# Design review: an antibody Fv against a bacterial 4Fe-4S ferredoxin-type protein

Target, a bacterial 4Fe-4S ferredoxin-type domain-containing protein: MKVTVNKDRCKECGLCIHHCPRKAISKCDVLNANGYYPVQVDDEACIACGMCYITCPDGVFHVSGNIEGEVK

Starting Fv: VH: QVQLVQSGAEVKKPGASVKVSCKASGYTFTGYLMHWVRQAPGQGLEWVGWILPAIGNTFYAQKFRGRVTMTRDTSISTAYMELSRLRSDDTAVYYCARESGRPGTSDFDYWGRGTLVTVSS VL: QAVLTQPPSVSGAPGQRVTISCTGSSSNVKPSSPFHWYQQLPGTAPKLLIYGNDERPSGVPDRFSGSKSGTSASLAITGLQAEDEADYYCQSNLSNKRSAVFGGGTQLTVL

Predicted complex (target, then binder):
Amino acid sequence: MKVTVNKDRCKECGLCIHHCPRKAISKCDVLNANGYYPVQVDDEACIACGMCYITCPDGVFHVSGNIEGEVK
Amino acid sequence: QVQLVQSGAEVKKPGASVKVSCKASGYTFTGYLMHWVRQAPGQGLEWVGWILPAIGNTFYAQKFRGRVTMTRDTSISTAYMELSRLRSDDTAVYYCARESGRPGTSDFDYWGRGTLVTVSS
Amino acid sequence: QAVLTQPPSVSGAPGQRVTISCTGSSSNVKPSSPFHWYQQLPGTAPKLLIYGNDERPSGVPDRFSGSKSGTSASLAITGLQAEDEADYYCQSNLSNKRSAVFGGGTQLTVL
């Protein structure tokens, strides 16, 4: 499971931060190419639920490779 | 005050389906994962899965995949769990439980009172 | 093979200290995984007792405490009282982070 961020598409709208059920998303402190502070995802907190992908108006997120980690 | 109010007890025959409801109040229903946990008589807690009410995405324990469906109706702040092809060992109390939104934890801070589902021939 | 192993029962006299262990399978539980504890009084739903290894929610007395070492956790109850007689469950996540898992539960008897 994986969520990746296209930082240069981010315009700091804050919707993903507000709606993340695990609070896995925060702003970086380094500007992207367009002068915005883009978001980053805490991989330890993220469950790849897809909320950020659905809510983002700017196509910042990609969700891939979802099924893993059964009881051994 | 957060409340999770569950539907009443059910008696079913083997092979049937059951749908349990969990009505949430006192918080923003769409902002929190909702989990389902069951407990057979005299046994421990067993996790069934979760639903994210905002978008309807789910994740189920391997044991229940193919038999369980979790849904919700956001207009009435209600989560549902349906279990099909019931067997006698599905007899249990079924709880809904809200996952807290605390960063880094994933604890279950509020629980419904449970719904007893009895499966008998 | 249990993912989270708890003793089936523990007992103590009023006023004493008891501990309840929760041993995580290292193949299924990451060292970074937090542990939570629930109290279940007879005939009731579970209630959150400890979250994030060692934090108490509002209303839980400070005689309840939690700790973690690696992939194992411990619940301590000091000043044991008759009303503490209940079942206690630990809970964590599997390494996939999506799945919750409970220990088998521990029945606490107050003598």
């Amino acid at each position: 499971m994986k969520v990746t961020v296209n930082k240069d598409r981010c315009k700091e709208c804050g919707l993903c931060i507000h709606h993340c059920p695990r609070k896995a998303i925060s702003k970086c402190d380094v500007l992207n190419a367009n002068g915005y502070y883009p978001v980053q995802v805490d991989d330890e907190a993220c469950i790849a639920c897809g909320m950020c992908y659905i809510t983002c108006p700017d196509g910042v997120f990609h969700v891939s490779g979802n099924i893993e980690g059964e009881v051994k | 005050q957060v409340q999770l109010v569950q539907s009443g007890a059910e008696v079913k025959k083997p092979g049937a389906s059951v749908k349990v409801s969990c009505k949430a109040s006192g918080y923003t229903f769409t902002g929190y994962l909702m989990h389902w946990v069951r407990q057979a008589p005299g046994q421990g807690l067993e996790w069934v899965g979760w639903i994210l009410p905002a978008i309807g995405n789910t994740f189920y324990a391997q044991k229940f995949r193919g038999r369980v469906t979790m849904t919700r109706d956001t207009s009435i702040s209600t989560a549902y769990m349906e279990l099909s092809r019931l067997r006698s060992d599905d007899t249990a109390v079924y709880y809904c439980a809200r996952e807290s939104g605390r960063p880094g934890t994933s604890d279950f801070d509020y629980w419904g009172r449970g719904t007893l589902v009895t499966v008998s021939s | 093979q249990a993912v989270l192993t708890q003793p089936p029962s523990v007992s103590g006299a009023p006023g004493q200290r008891v501990t309840i262990s929760c041993t995580g399978s290292s193949s299924n539980v990451k060292p970074s995984s937090p542990f939570h504890w629930y109290q279940q009084l007879p005939g009731t739903a579970p209630k959150l007792l400890i979250y994030g290894n060692d934090e108490r929610p509002s209303g839980v007395p400070d005689r309840f405490s939690g700790s973690k070492s690696g992939t194992s956790a411990s619940l301590a109850i000091t000043g044991l009282q008759a009303e503490d007689e209940a079942d206690y469950y630990c809970q964590s996540n599997l390494s996939n982070k999506r799945s919750a898992v409970f220990g088998g539960g521990t029945q606490l008897t107050v003598l």

The site is mostly loops. At the start, heavy L33 and W50 rest against target I47, while heavy L52, A54 and I55 in CDR-H2 cover target P21, C49, G50, M51 and I54. CDR-H3 meets the basic target residues R22 and K23, and the light chain reaches target M1, D43, E44 and I47.

Binder residues are labelled heavy or light and numbered sequentially along each chain. All structures and shifts in binding are computed, with no measurement behind them. Each round modifies the baseline, the best design so far.

## Round 1: heavy G101Q/light N96D

With heavy G101Q/light N96D, the modelled interface improves, and both changes enter the baseline. In CDR-H3, heavy Q101 lies against target K23, replacing glycine's backbone hydrogen bond. Light 96 in CDR-L3 has no lasting contact before or after, but the pairing leaves the credit unassigned.

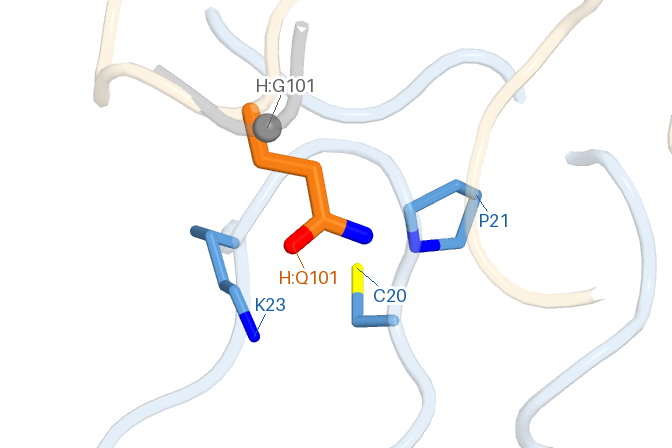
Heavy G101Q near target C20, P21 and K23, with the old side chain gray, the new one orange and target residues blue. The close-ups each come from a single predicted structure, whose polar contacts are dashed; some don't hold up in repeat predictions, and the text doesn't count them.

## Round 2: light R98Y

Light R98Y ranks about level with the baseline and is not kept. In CDR-L3, arginine touches target M1 and I47 and hydrogen-bonds to the I47 backbone. Tyrosine stays against target I47 and reaches I67, perhaps offsetting the loss of M1 and the hydrogen bond.

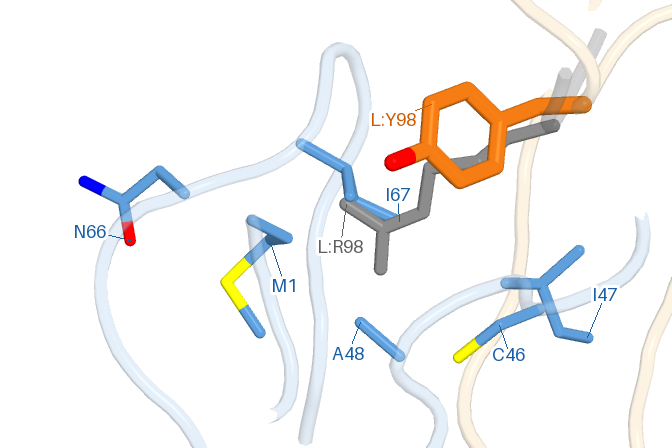
Light R98Y beside target M1, I47 and I67.

## Round 3: heavy L33W/G56P

Heavy L33W/G56P ranks far lower, and the model cannot place the Fv reliably. Tryptophan may crowd the spot where CDR-H1 leucine meets target I47. Heavy G56 has no stable contact, but proline there could distort CDR-H2.

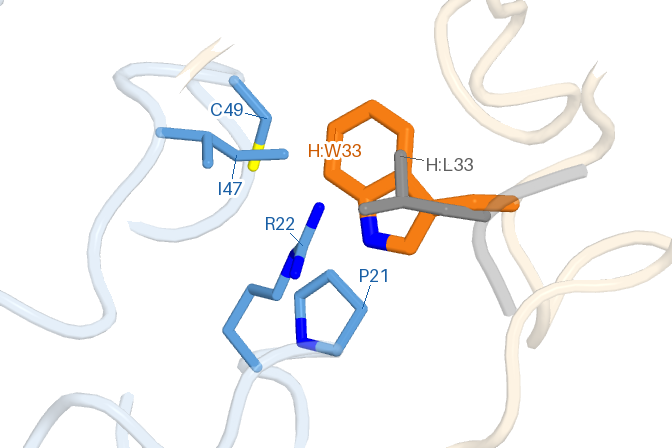
Heavy L33W with target P21, R22, I47 and C49.

## Round 4: heavy L33Y/S106W

By the model, heavy L33Y/S106W is far less likely to bind, and no dependable complex emerges. Both changes add aromatic bulk, one against target I47 and the other where CDR-H3 serine grazes target R22. Crowding is plausible at either place.

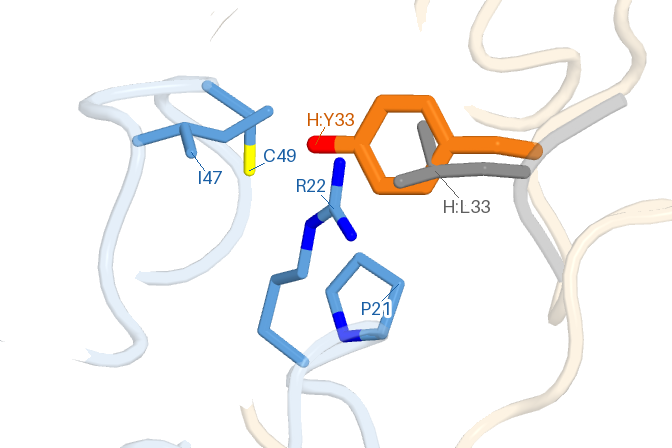
Heavy L33Y near target P21, R22, I47 and C49.

## Round 5: light V29I/R98Y

Light V29I/R98Y leaves the ranking essentially unchanged, so the baseline stands. Tyrosine again trades target M1 and the I47 backbone bond for I67. Light 29 in CDR-L1 stays off the target, while neighbouring light K30 gains a salt bridge to target E44 without evident benefit.

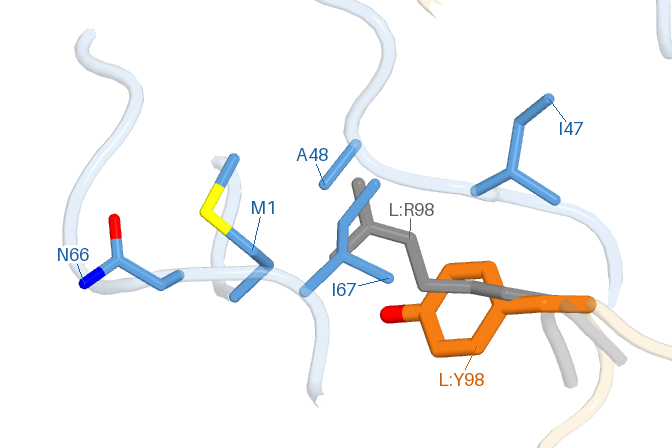
Light R98Y among target M1, I47, A48 and I67.

## Round 6: heavy Q101D/light P31V

The modelled interface deteriorates with heavy Q101D/light P31V. Aspartate adds a salt bridge to target K23, but light K97 loses its own to target D43. Light 31 makes no persistent contact either way, though removing proline could loosen CDR-L1.

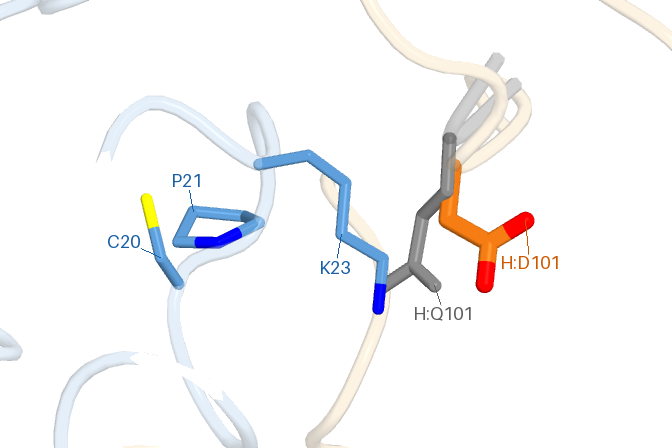
Heavy Q101D beside target C20, P21 and K23.

## Round 7: heavy L33T

Heavy L33T ranks far lower and leaves the binding geometry uncertain. Threonine is shorter and more polar than leucine, so it probably covers target I47 poorly. Excess bulk is thus not the only apparent hazard here.

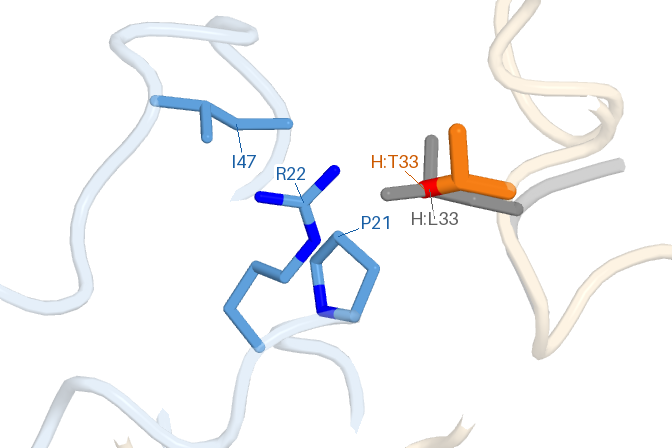
Heavy L33T with target P21, R22 and I47.

## Round 8: heavy Q101D/light S33D

Heavy Q101D/light S33D is less likely to bind, by the model. Heavy D101 exchanges glutamine's packing against target K23 for a salt bridge, while light 33 in CDR-L1 forms no regular contact. Two setbacks sharing heavy Q101D suggest that the charge pair does not repay the cost of shedding water, though neither isolates it.

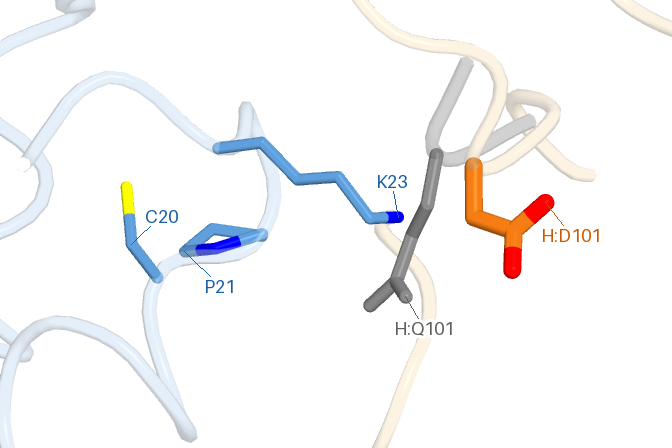
Heavy Q101D near target C20, P21 and K23.

## Round 9: heavy I55A/light R98K

The pair heavy I55A/light R98K ranks lower. Isoleucine covers the target's helical M51 and I54, whereas alanine only brushes I54. Lysine preserves arginine's charge and its contact with target I47, but loses M1 and the backbone hydrogen bond. Either loss could explain the decline.

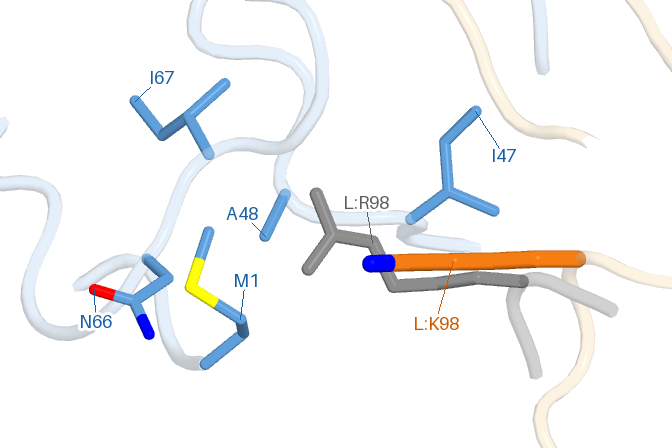
Light R98K beside target M1, I47 and A48.

## Round 10: heavy L52I

With heavy L52I, the modelled interface deteriorates. Leucine spans target P21, C49 and M51, but isoleucine retains only C49, and heavy I55 slips off target I54. The two side chains are isomers, so the position of the branch probably matters.

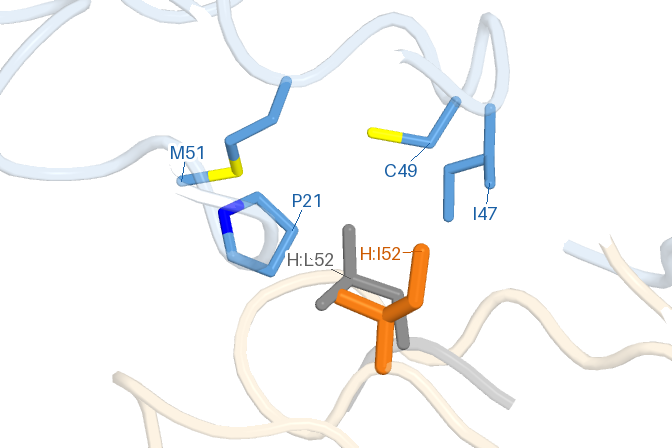
Heavy L52I among target P21, C49 and M51.

## Round 11: heavy L52H/light R98E

Heavy L52H/light R98E ranks far lower, with no trustworthy arrangement to inspect. Histidine brings polarity to the nonpolar patch around target C49, and glutamate reverses the charge of a residue that bonds to the target I47 backbone. Either could be responsible.

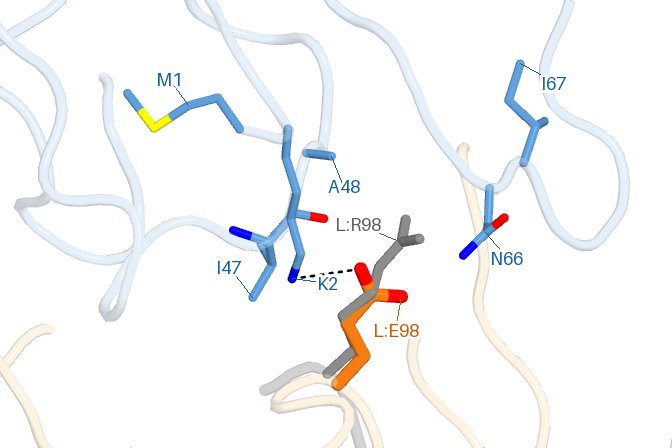
Light R98E with target M1, K2 and I47.

## Round 12: heavy L33W

On its own, heavy L33W makes the Fv far less likely to bind, by the model, and its placement is again unreliable. Tryptophan therefore suffices for a drop like that of round 3, probably because its ring is too large for the space beside target I47.

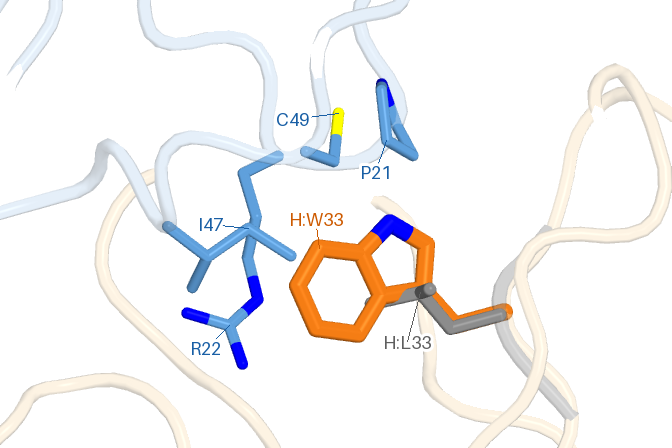
Heavy L33W laid onto the earlier design's pose, near target P21, R22, I47 and C49.

## Round 13: heavy E99D/light R98S

The modelled interface deteriorates sharply with heavy E99D/light R98S, leaving no well-defined complex. Heavy E99 in CDR-H3 lies along target R22 and forms a salt bridge that aspartate may be too short to preserve. Serine may likewise fall short of target I47, and the effects cannot be separated.

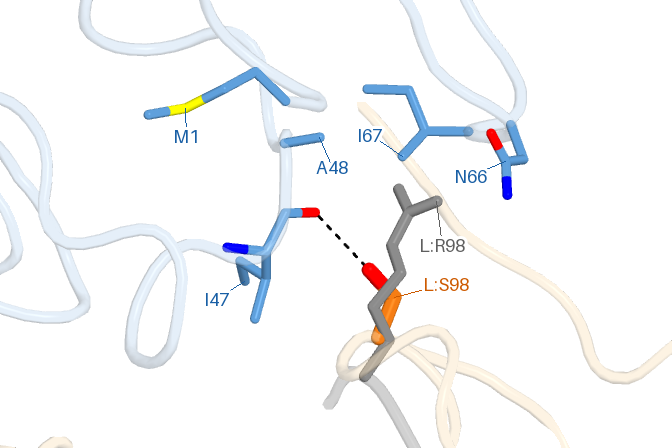
Light R98S near target M1, I47 and A48.

## Round 14: heavy T58I

Heavy T58I ranks about the same and is set aside. This CDR-H2 threonine skims target E68 and G69, and isoleucine skims only G69, so the added hydrophobic surface seems to find little to cover.

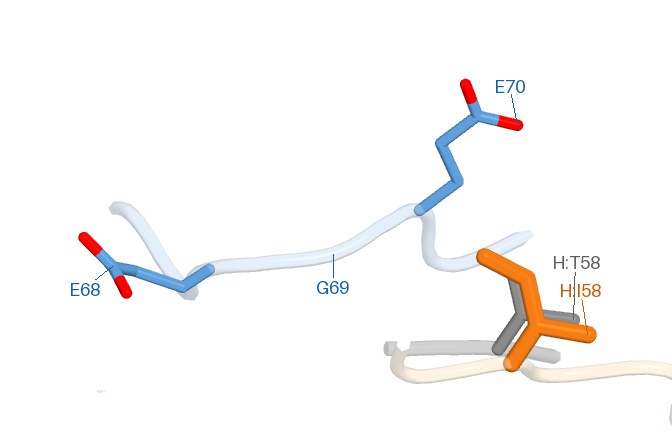
Heavy T58I beside target E68, G69 and E70.

## Round 15: light R98Q

Light R98Q ranks higher and joins the baseline. Glutamine keeps the packing and backbone hydrogen bond at target I47, and leaves M1 to touch and hydrogen-bond with target K2. A neutral amide plausibly suits that lysine better than another positive charge does. Heavy L33, W50 and I55 also gain contact with target P21, C49 and G50, respectively.

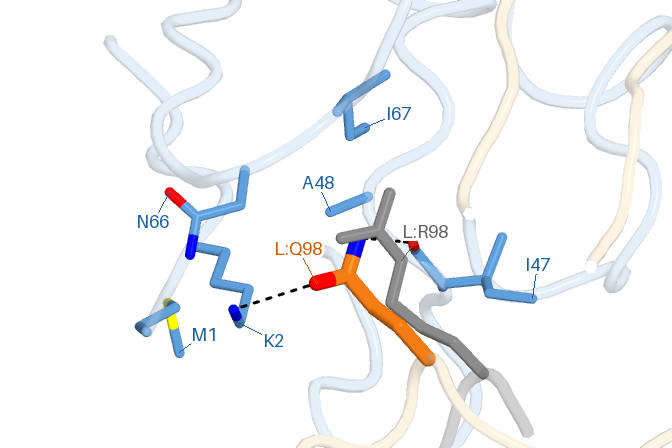
Light R98Q among target M1, K2, I47 and A48.

## Round 16: heavy T105G

With heavy T105G, the modelled interface improves, and the change is carried forward. Threonine scarcely reaches target R22, whereas the backbones of heavy G105 and G104 now both hydrogen-bond to it. Glycine's flexibility probably lets CDR-H3 settle closer.

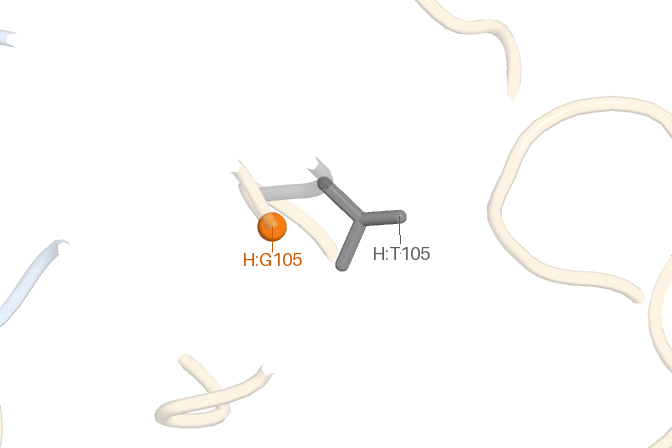
Heavy T105G, with no target residue close enough to be drawn.

## Round 17: heavy L33I/Q101G

Heavy L33I/Q101G is more likely to bind, by the model, and becomes the baseline. Isoleucine touches target P21 and I47 as leucine does, and the restored glycine keeps the backbone hydrogen bond that glutamine by now makes to target K23. These contacts do not explain the gain, and neither change is tested alone.

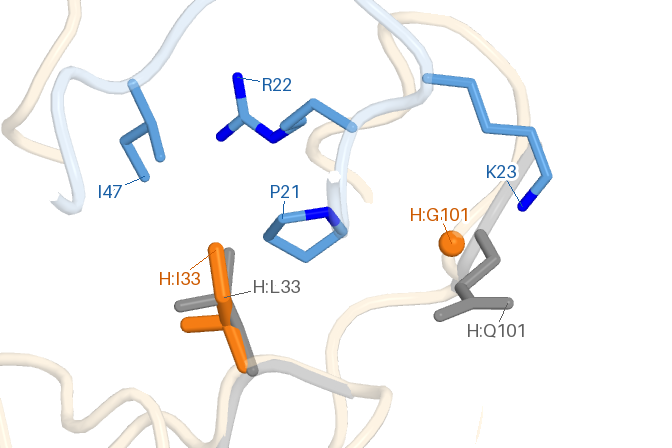
Heavy L33I/Q101G with target P21, R22, K23 and I47.

## Round 18: heavy N57L/light Q98R

Heavy N57L/light Q98R ranks far lower and is dropped. In CDR-H2, leucine lies against target C49 and I67, but its side chain cannot replace asparagine's hydrogen bonds to the target C49 and E70 backbones. Arginine gives up target K2 and A48 for M1. Heavy I33 also loses target I47, and heavy L52 loses target M51. Round 15 suggests that the reversion contributes, so leucine's share is unclear.

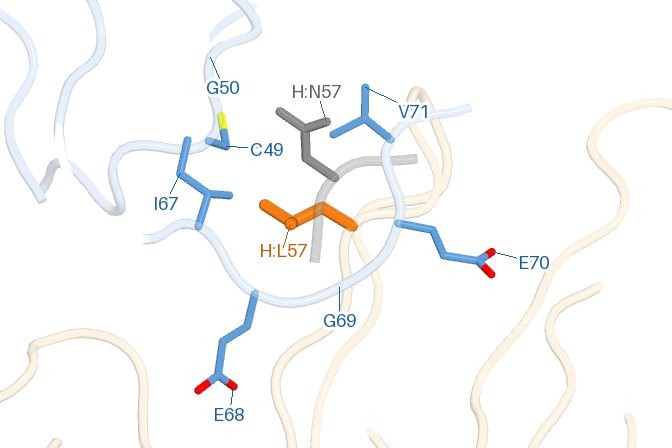
Heavy N57L beside target C49, I67, E70 and V71.

## The resulting design

The best design comes from round 17 and ranks far higher than the start, with a confidently predicted interface. It carries heavy L33I/T105G and light N96D/R98Q.

Final Fv: VH: QVQLVQSGAEVKKPGASVKVSCKASGYTFTGYIMHWVRQAPGQGLEWVGWILPAIGNTFYAQKFRGRVTMTRDTSISTAYMELSRLRSDDTAVYYCARESGRPGGSDFDYWGRGTLVTVSS VL: QAVLTQPPSVSGAPGQRVTISCTGSSSNVKPSSPFHWYQQLPGTAPKLLIYGNDERPSGVPDRFSGSKSGTSASLAITGLQAEDEADYYCQSNLSDKQSAVFGGGTQLTVL

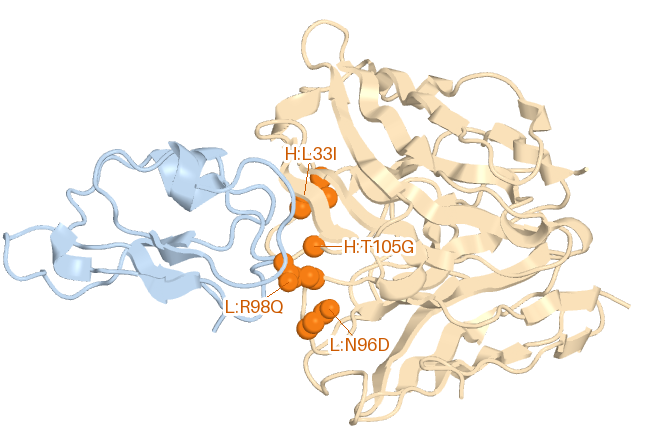
The final complex, with the target pale blue, the binder pale orange and side chains that differ from the start as orange spheres.

## What the predictions favor

The predictions favor closely fitted nonpolar side chains over target P21, I47, C49, M51 and I54. Heavy 33 suits leucine or isoleucine, and heavy 52 prefers leucine to isoleucine. Heavy W50, A54 and I55 complete this surface, although none is varied alone.

Around it, they favor hydrogen bonds to the target backbone. Glutamine is the best residue tried at light 98, bonding to target I47 and A48 while resting against K2. Heavy N57 plays a similar role at target C49 and E70. In CDR-H3, glycine at heavy 105 helps engage target R22, and glycine at heavy 101 suffices for target K23. The final salt bridges join heavy E99 to target R22 and light K97 to target D43 and E44.

The clearest changes to avoid are tryptophan or threonine at heavy 33 and isoleucine at heavy 52. Paired changes also cast doubt on heavy L33Y, L52H, I55A, N57L, E99D and Q101D. At this site, a new salt bridge or a seemingly conservative swap is no guarantee of better predicted binding.